Client: The target is a DUF3499 family protein from Actinomycetota: MSRRCARPGCGQPADTTLSYDYAQRLVWLDDLHFDNSPANHDLCRRHADRTQPPKGWELRDRRSAAQAAVTLTFAS

The starting nanobody, numbered sequentially along its chain, is: EVQLQASGGGLVQAGGSLRLSCAASRSIAGSVYLGWYRQAPGKQRELVASILFGNLVKYPDSVKGRFAISRDNAENTVYLQMNSLKPEDTAVYYCNTVDKRGNPFWGQGTQVTVSS

A model of the two together, with the target as the first chain:
């Protein structure tokens, strides 16, 4: 069973897990977790790339694709 | 404090529809999470619909395609549209919000009974 993006109307396959912590006011983006936790939300790459955290919260992007893109620009 | 009042439950025939409302005593525009849960007698409370960060929705397979969560920030109200109701949807339905600071708030439940 393929996991799908949590944005309404999208329907694309998910490649990212969004998780969060209210106490720390943090949102994480990770590569799609093997385990499908009820508390987490799955996103396709497009919607993961466009994620903005609530005001006053921090976004931490830990995806391999995001890190790989940064690595490919090391000449900078 | 946010006070939540769920309403709109009742008795409905299988195949019918109901719309639940959850009125909030304060603005819900800043809430990071809005959810609907249900609990049937002898069962654990389960999620039936949620909105995280205003636009990420989740439904369990048992209701997907039949239930829809929405909200109206101007009316400070969260809705649950329930279509194609089945007897197994019979439960007390609760709404829940979490504010930007992480404080959870729960409403009193509304009974939904689906007869065959």
């Amino acid at each position: 069973m393929s996991r799908r993006c949590a944005r309404p109307g999208c329907g694309q396959p998910a490649d990212t897990t969004l998780s969060y912590d209210y106490a720390q006011r943090l949102v994480w983006l990770d590569d799609l977790h093997f385990d499908n936790s009820p508390a987490n939300h799955d996103l396709c790459r497009r919607h993961a790339d466009r994620t903005q955290p609530p005001k006053g919260w921090e976004l931490r992007d830990r995806r391999s694709a995001a890190q790989a893109a940064v690595t490919l620009t090391f000449a900078s | 404090e946010v006070q939540l009042q769920a309403s709109g439950g009742g008795l409905v025939q299988a195949g019918g529809s109901l719309r639940l409302s959850c009125a909030a005593s304060r603005s819900i525009a800043g809430s990071v999470y809005l959810g609907w849960y249900r609990q049937a007698p002898g069962k654990q409370r389960e999620l039936v619909a949620s909105i995280l960060f205003g636009n990420l929705v989740k439904y369990p397979d048992s209701v997907k395609g039949r239930f829809a969560i929405s909200r109206d920030n101007a009316e400070n109200t969260v809705y649950l549209q329930m279509n194609s109701l089945k007897p197994e949807d019979t439960a007390v339905y609760y709404c829940n919000t979490v504010d930007k600071r992480g404080n959870p708030f729960w409403g009193q439940g509304t009974q939904v009974t689906v007869s065959s």

Consultant: All structures and binding effects here are computed rather than measured.

Client: How should the nanobody's L52->W/G102->D design rank against the start?

Consultant: Below it in predicted binding. Binder L52 rests against target Y20 and H41, while G102 only grazes target Y22. Tryptophan may be too bulky, but the variant has no reliable pose to confirm that.

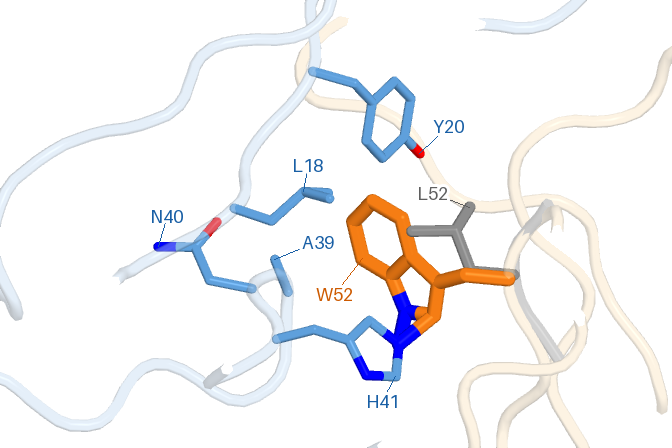
L52->W near target Y20 and H41, with the old side chain gray, the new one orange and target residues blue. These views use one predicted model apiece and draw its polar contacts as dashes; some don't hold up in repeat predictions, and the text doesn't count them.

Client: Does N55->F/L56->I make it bind better?

Consultant: No, it is predicted to bind worse. Binder N55 meets target R7, and L56 sits among target A6, R7, L18 and H41. Where the new side chains settle is uncertain.

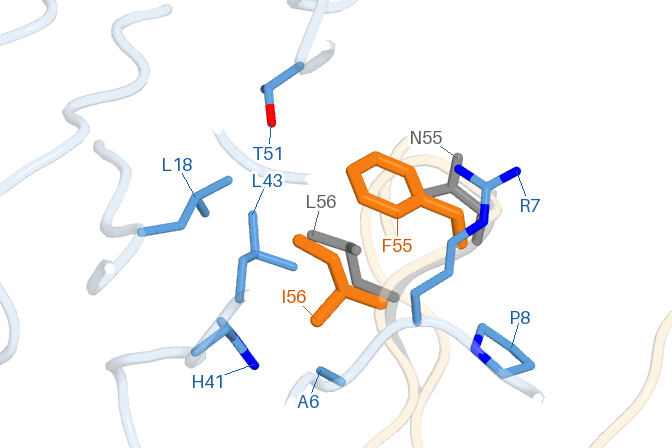
N55->F/L56->I near target A6, R7 and H41.

Client: Does L52->I/L56->M weaken or strengthen binding?

Consultant: It weakens predicted binding. Both leucines touch target H41. Their replacements stay hydrophobic, so shape may matter, though no dependable pose emerges.

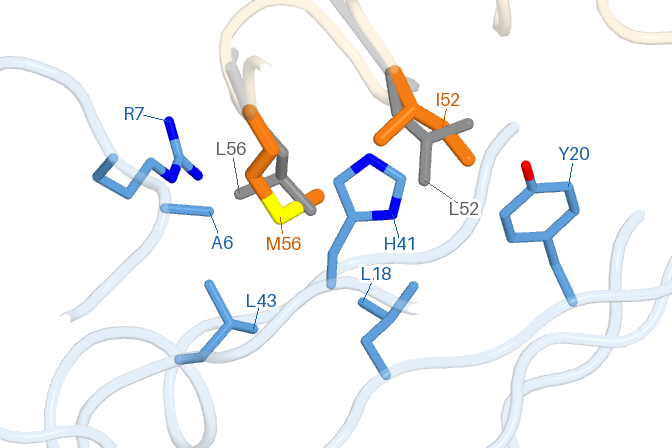
L52->I/L56->M beside target Y20, H41 and L43.

Client: Where does S50->A/L56->F rank?

Consultant: Below the start, by prediction. It removes a hydroxyl near target H41 and adds a ring in the same area. With the pose uncertain, I cannot blame either individually.

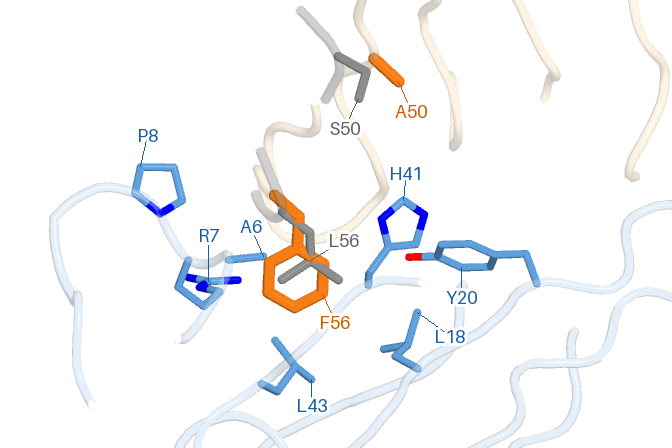
S50->A/L56->F near target R7, Y20 and H41.

Client: Does V57->T improve binding?

Consultant: Yes, predicted binding goes up, making this the best design so far. Both residues form a backbone hydrogen bond with target A6 and touch target P8. Threonine adds polarity with a similar shape, but the contacts don't explain the gain: binder F53, N55 and L56 even lose contact with target W57, R7 and L18, respectively.

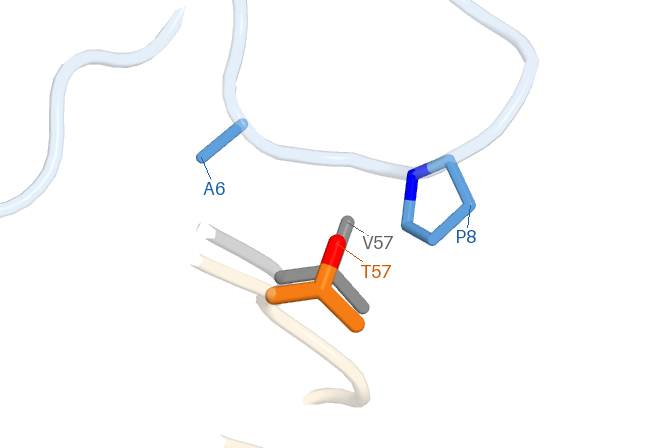
V57->T beside target A6 and P8.

Client: Keeping T57, does L56->K/R101->K weaken or strengthen binding?

Consultant: It greatly weakens predicted binding. Binder R101 only brushes target Y22 and R25, whereas L56 nestles against target A6, R7, H41 and L43. Burying a charge there could be costly, although the new pose is unreliable.

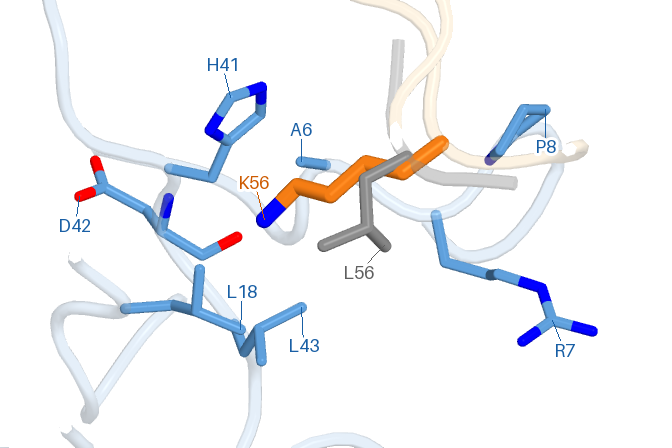
L56->K laid onto the earlier design's pose, near target R7, H41 and L43.

Client: How does Y33->L/L52->N rank against the best design so far?

Consultant: Above it in the predictions, so both carry forward. Binder N52, in CDR2, hydrogen-bonds to target Y20, where leucine merely made contact, and still touches target H41. L33, in CDR1, largely gives up tyrosine's contact with target Y22. Elsewhere, binder V32 shifts from target Y22 to Y20, and binder L47 reaches target P38. The new bond plausibly helps, but neither replacement is isolated.

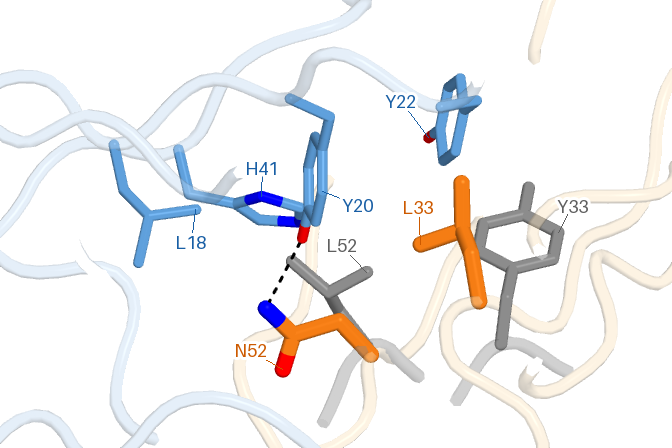
Y33->L/L52->N near target Y20, Y22 and H41.

Client: Does L56->I alone improve that design?

Consultant: No, modelled binding is worse. Isoleucine touches the same target residues, A6, R7, H41 and L43, so the contacts offer no explanation. Branching nearer the backbone may fit less comfortably.

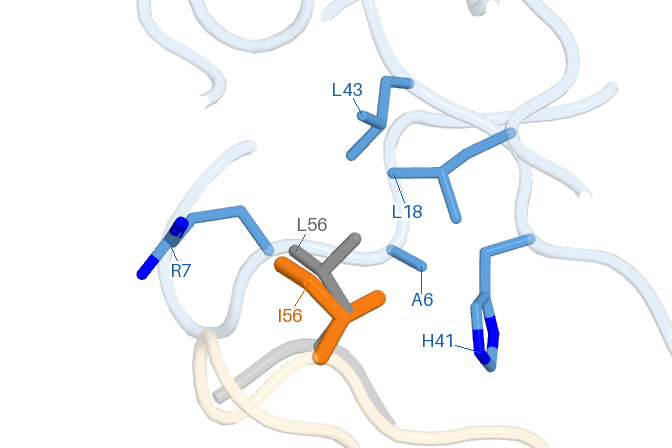
L56->I among target A6, R7, H41 and L43.

Client: Does F53->M/T57->E weaken or strengthen binding?

Consultant: It sharply weakens predicted binding, leaving no trustworthy pose. Binder F53 lies against target Y20, V27, P53 and P54, a patch that may prefer a ring to flexible methionine. Glutamate also adds charge where the binder's backbone bonds to target A6.

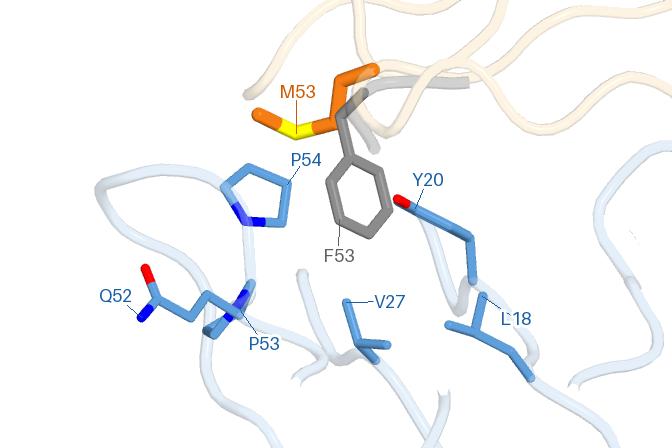
F53->M near target Y20, V27, P53 and P54.

Client: Where does L56->V/K58->F rank?

Consultant: Far below the best design so far, by prediction. Binder K58 hydrogen-bonds to target N36 and the backbone of target S37 and N40. Phenylalanine keeps only the contact with target P38, and V56 loses target R7. The missing bonds are a likely cost, though both replacements may contribute.

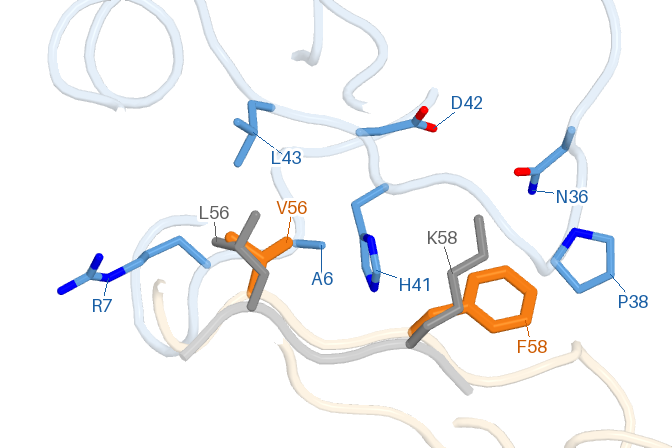
L56->V/K58->F near target R7, N36, P38 and H41.

Client: Does L56->W make it bind better?

Consultant: No, it is predicted to bind far worse. Leucine's space between target A6, R7, H41 and L43 is probably too small for tryptophan, whose placement remains unresolved.

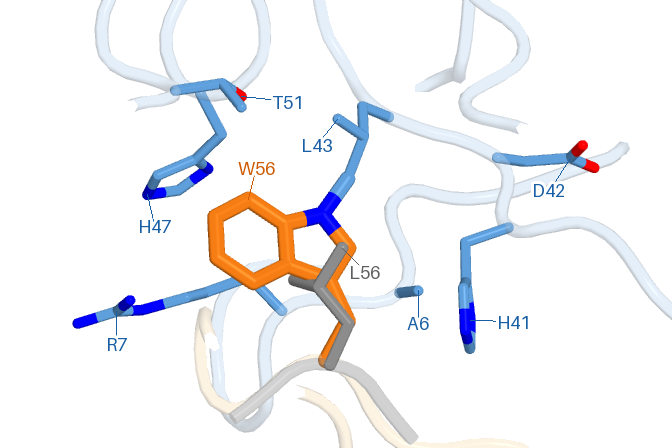
L56->W among target A6, R7, H41 and L43.

Client: Is binding weaker or stronger with F53->N/G102->Y?

Consultant: Much weaker, as computed, with no reliable pose. Polar asparagine seems a poor match for the hydrophobic patch around binder F53. Tyrosine also adds bulk where G102 just skims target Y22 and W57.

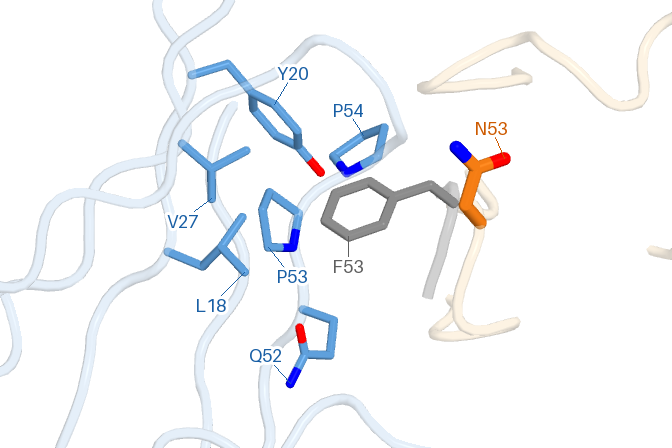
F53->N laid onto the earlier design's pose, near target Y20, V27 and P54.

Client: How does L56->S rank?

Consultant: Below the best design so far in predicted binding. Serine keeps target A6 and H41 but loses R7 and L43, while binder S50 gains a hydrogen bond to target H41. A hydroxyl may be poorly suited to the partly hydrophobic surroundings of position 56.

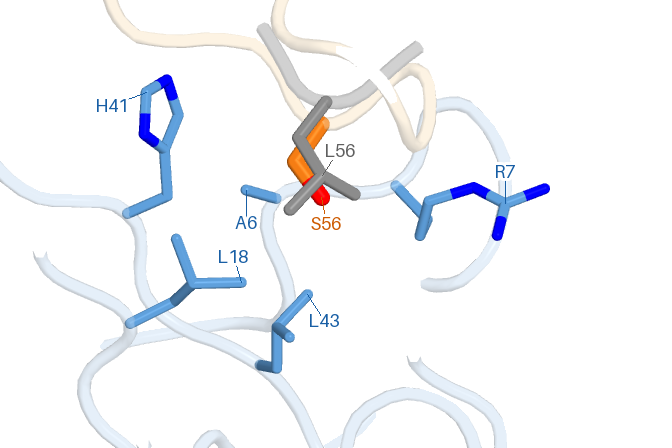
L56->S near target A6, R7, H41 and L43.

Client: Does S50->D/T57->I improve binding?

Consultant: No, predicted binding is far worse. Binder D50 hydrogen-bonds to target H41, which serine hardly reaches, and I57 keeps the backbone bond to target A6 while adding contact with P8. These gains don't explain the drop. Burying aspartate's charge or losing threonine's hydroxyl might outweigh them.

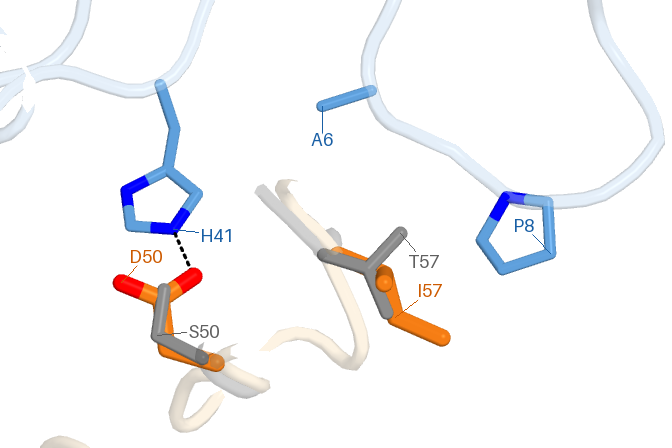
S50->D/T57->I near target A6, P8 and H41.

Client: Does F53->Y/G54->Y weaken or strengthen binding?

Consultant: It greatly weakens modelled binding, and the pose is uncertain. Binder Y53 brings a hydroxyl to the hydrophobic patch around target V27 and P54. Binder G54 makes a backbone hydrogen bond to target R7, which a large ring might disturb.

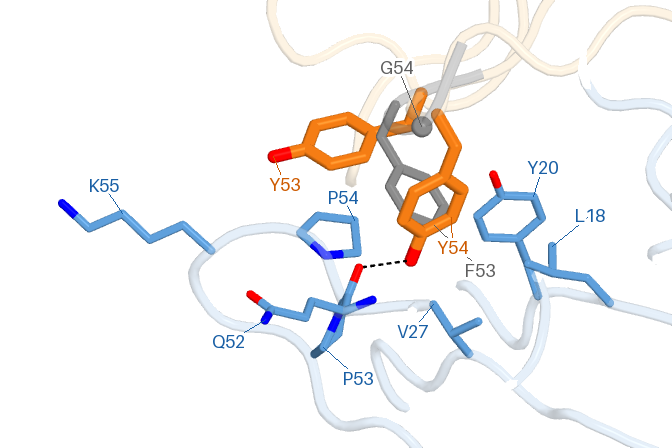
F53->Y/G54->Y near target Y20, V27, P53 and P54.

Client: How does N55->G/L56->A rank against the best design so far?

Consultant: Above it in predicted binding, and both are kept. Binder G55, like the asparagine, hardly meets the target. A56 retains target A6 and H41 while losing R7 and L43. Binder S50 bonds to target H41, and F53 gains target L18. Since serine at 56 makes the same contacts as alanine, the difference may lie in a nonpolar methyl, glycine's backbone freedom, or both.

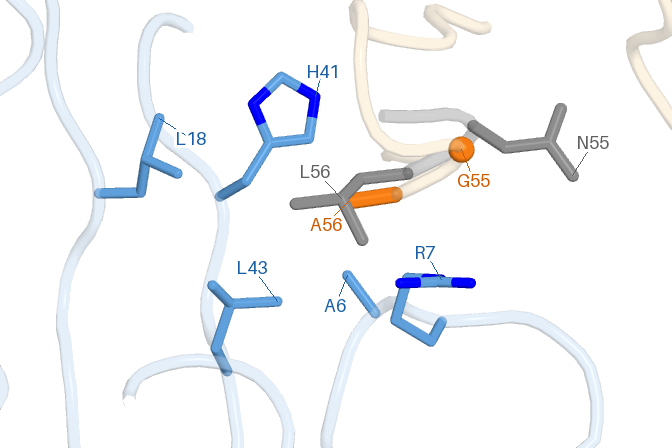
N55->G/L56->A near target A6, R7, H41 and L43.

Client: Does G54->I/V98->I make that design bind better?

Consultant: Yes, predicted binding goes up, so both stay. Binder I54 preserves the backbone bond to target R7 and adds side-chain contact with target R7 and L43, the residues that position 56 no longer reaches. Binder I98, in CDR3, meets target Y22 just as valine does. Filling the vacated space plausibly helps, though the replacements come together.

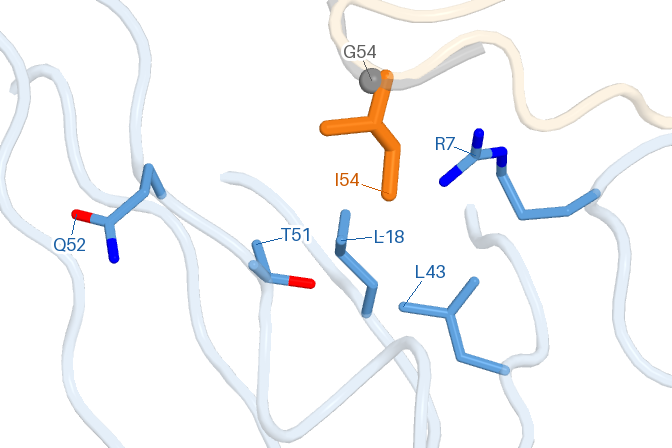
G54->I near target R7, L18 and L43.

Client: Which design is best overall?

Consultant: This last one, predicted to bind far better than the start. It carries Y33->L/L52->N/G54->I/N55->G/L56->A/V57->T/V98->I, and its modelled interface is confident. Its sequence is: EVQLQASGGGLVQAGGSLRLSCAASRSIAGSVLLGWYRQAPGKQRELVASINFIGATKYPDSVKGRFAISRDNAENTVYLQMNSLKPEDTAVYYCNTIDKRGNPFWGQGTQVTVSS

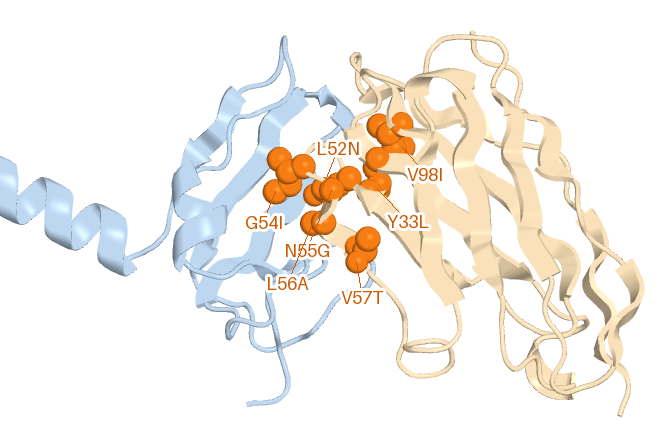
The whole final complex, with the target pale blue, the binder pale orange and side chains that differ from the start as orange spheres.

Client: What does this target want from a binder?

Consultant: The predictions favor an interface carried mainly by CDR2. Binder F53 supplies a nonpolar ring for the patch around target L18, Y20, V27, P53 and P54, and K58 supplies a long hydrogen-bond donor for target N36, S37 and N40. Small, uncharged polar residues suit binder positions 50, 52 and 57, bonding to target H41, Y20 and A6, respectively. Hydrophobic I54 is favored alongside small G55 and A56. Around this core, binder V32, L47 and I98 add nonpolar contacts, and the backbone of binder K100 bonds to target W57.

The clearest things to avoid are tryptophan, isoleucine and serine at binder position 56, each predicted worse than leucine on its own. The predictions also disfavor designs that replace F53 or K58, or put a charge at 50, 56 or 57, although that evidence comes only from paired replacements.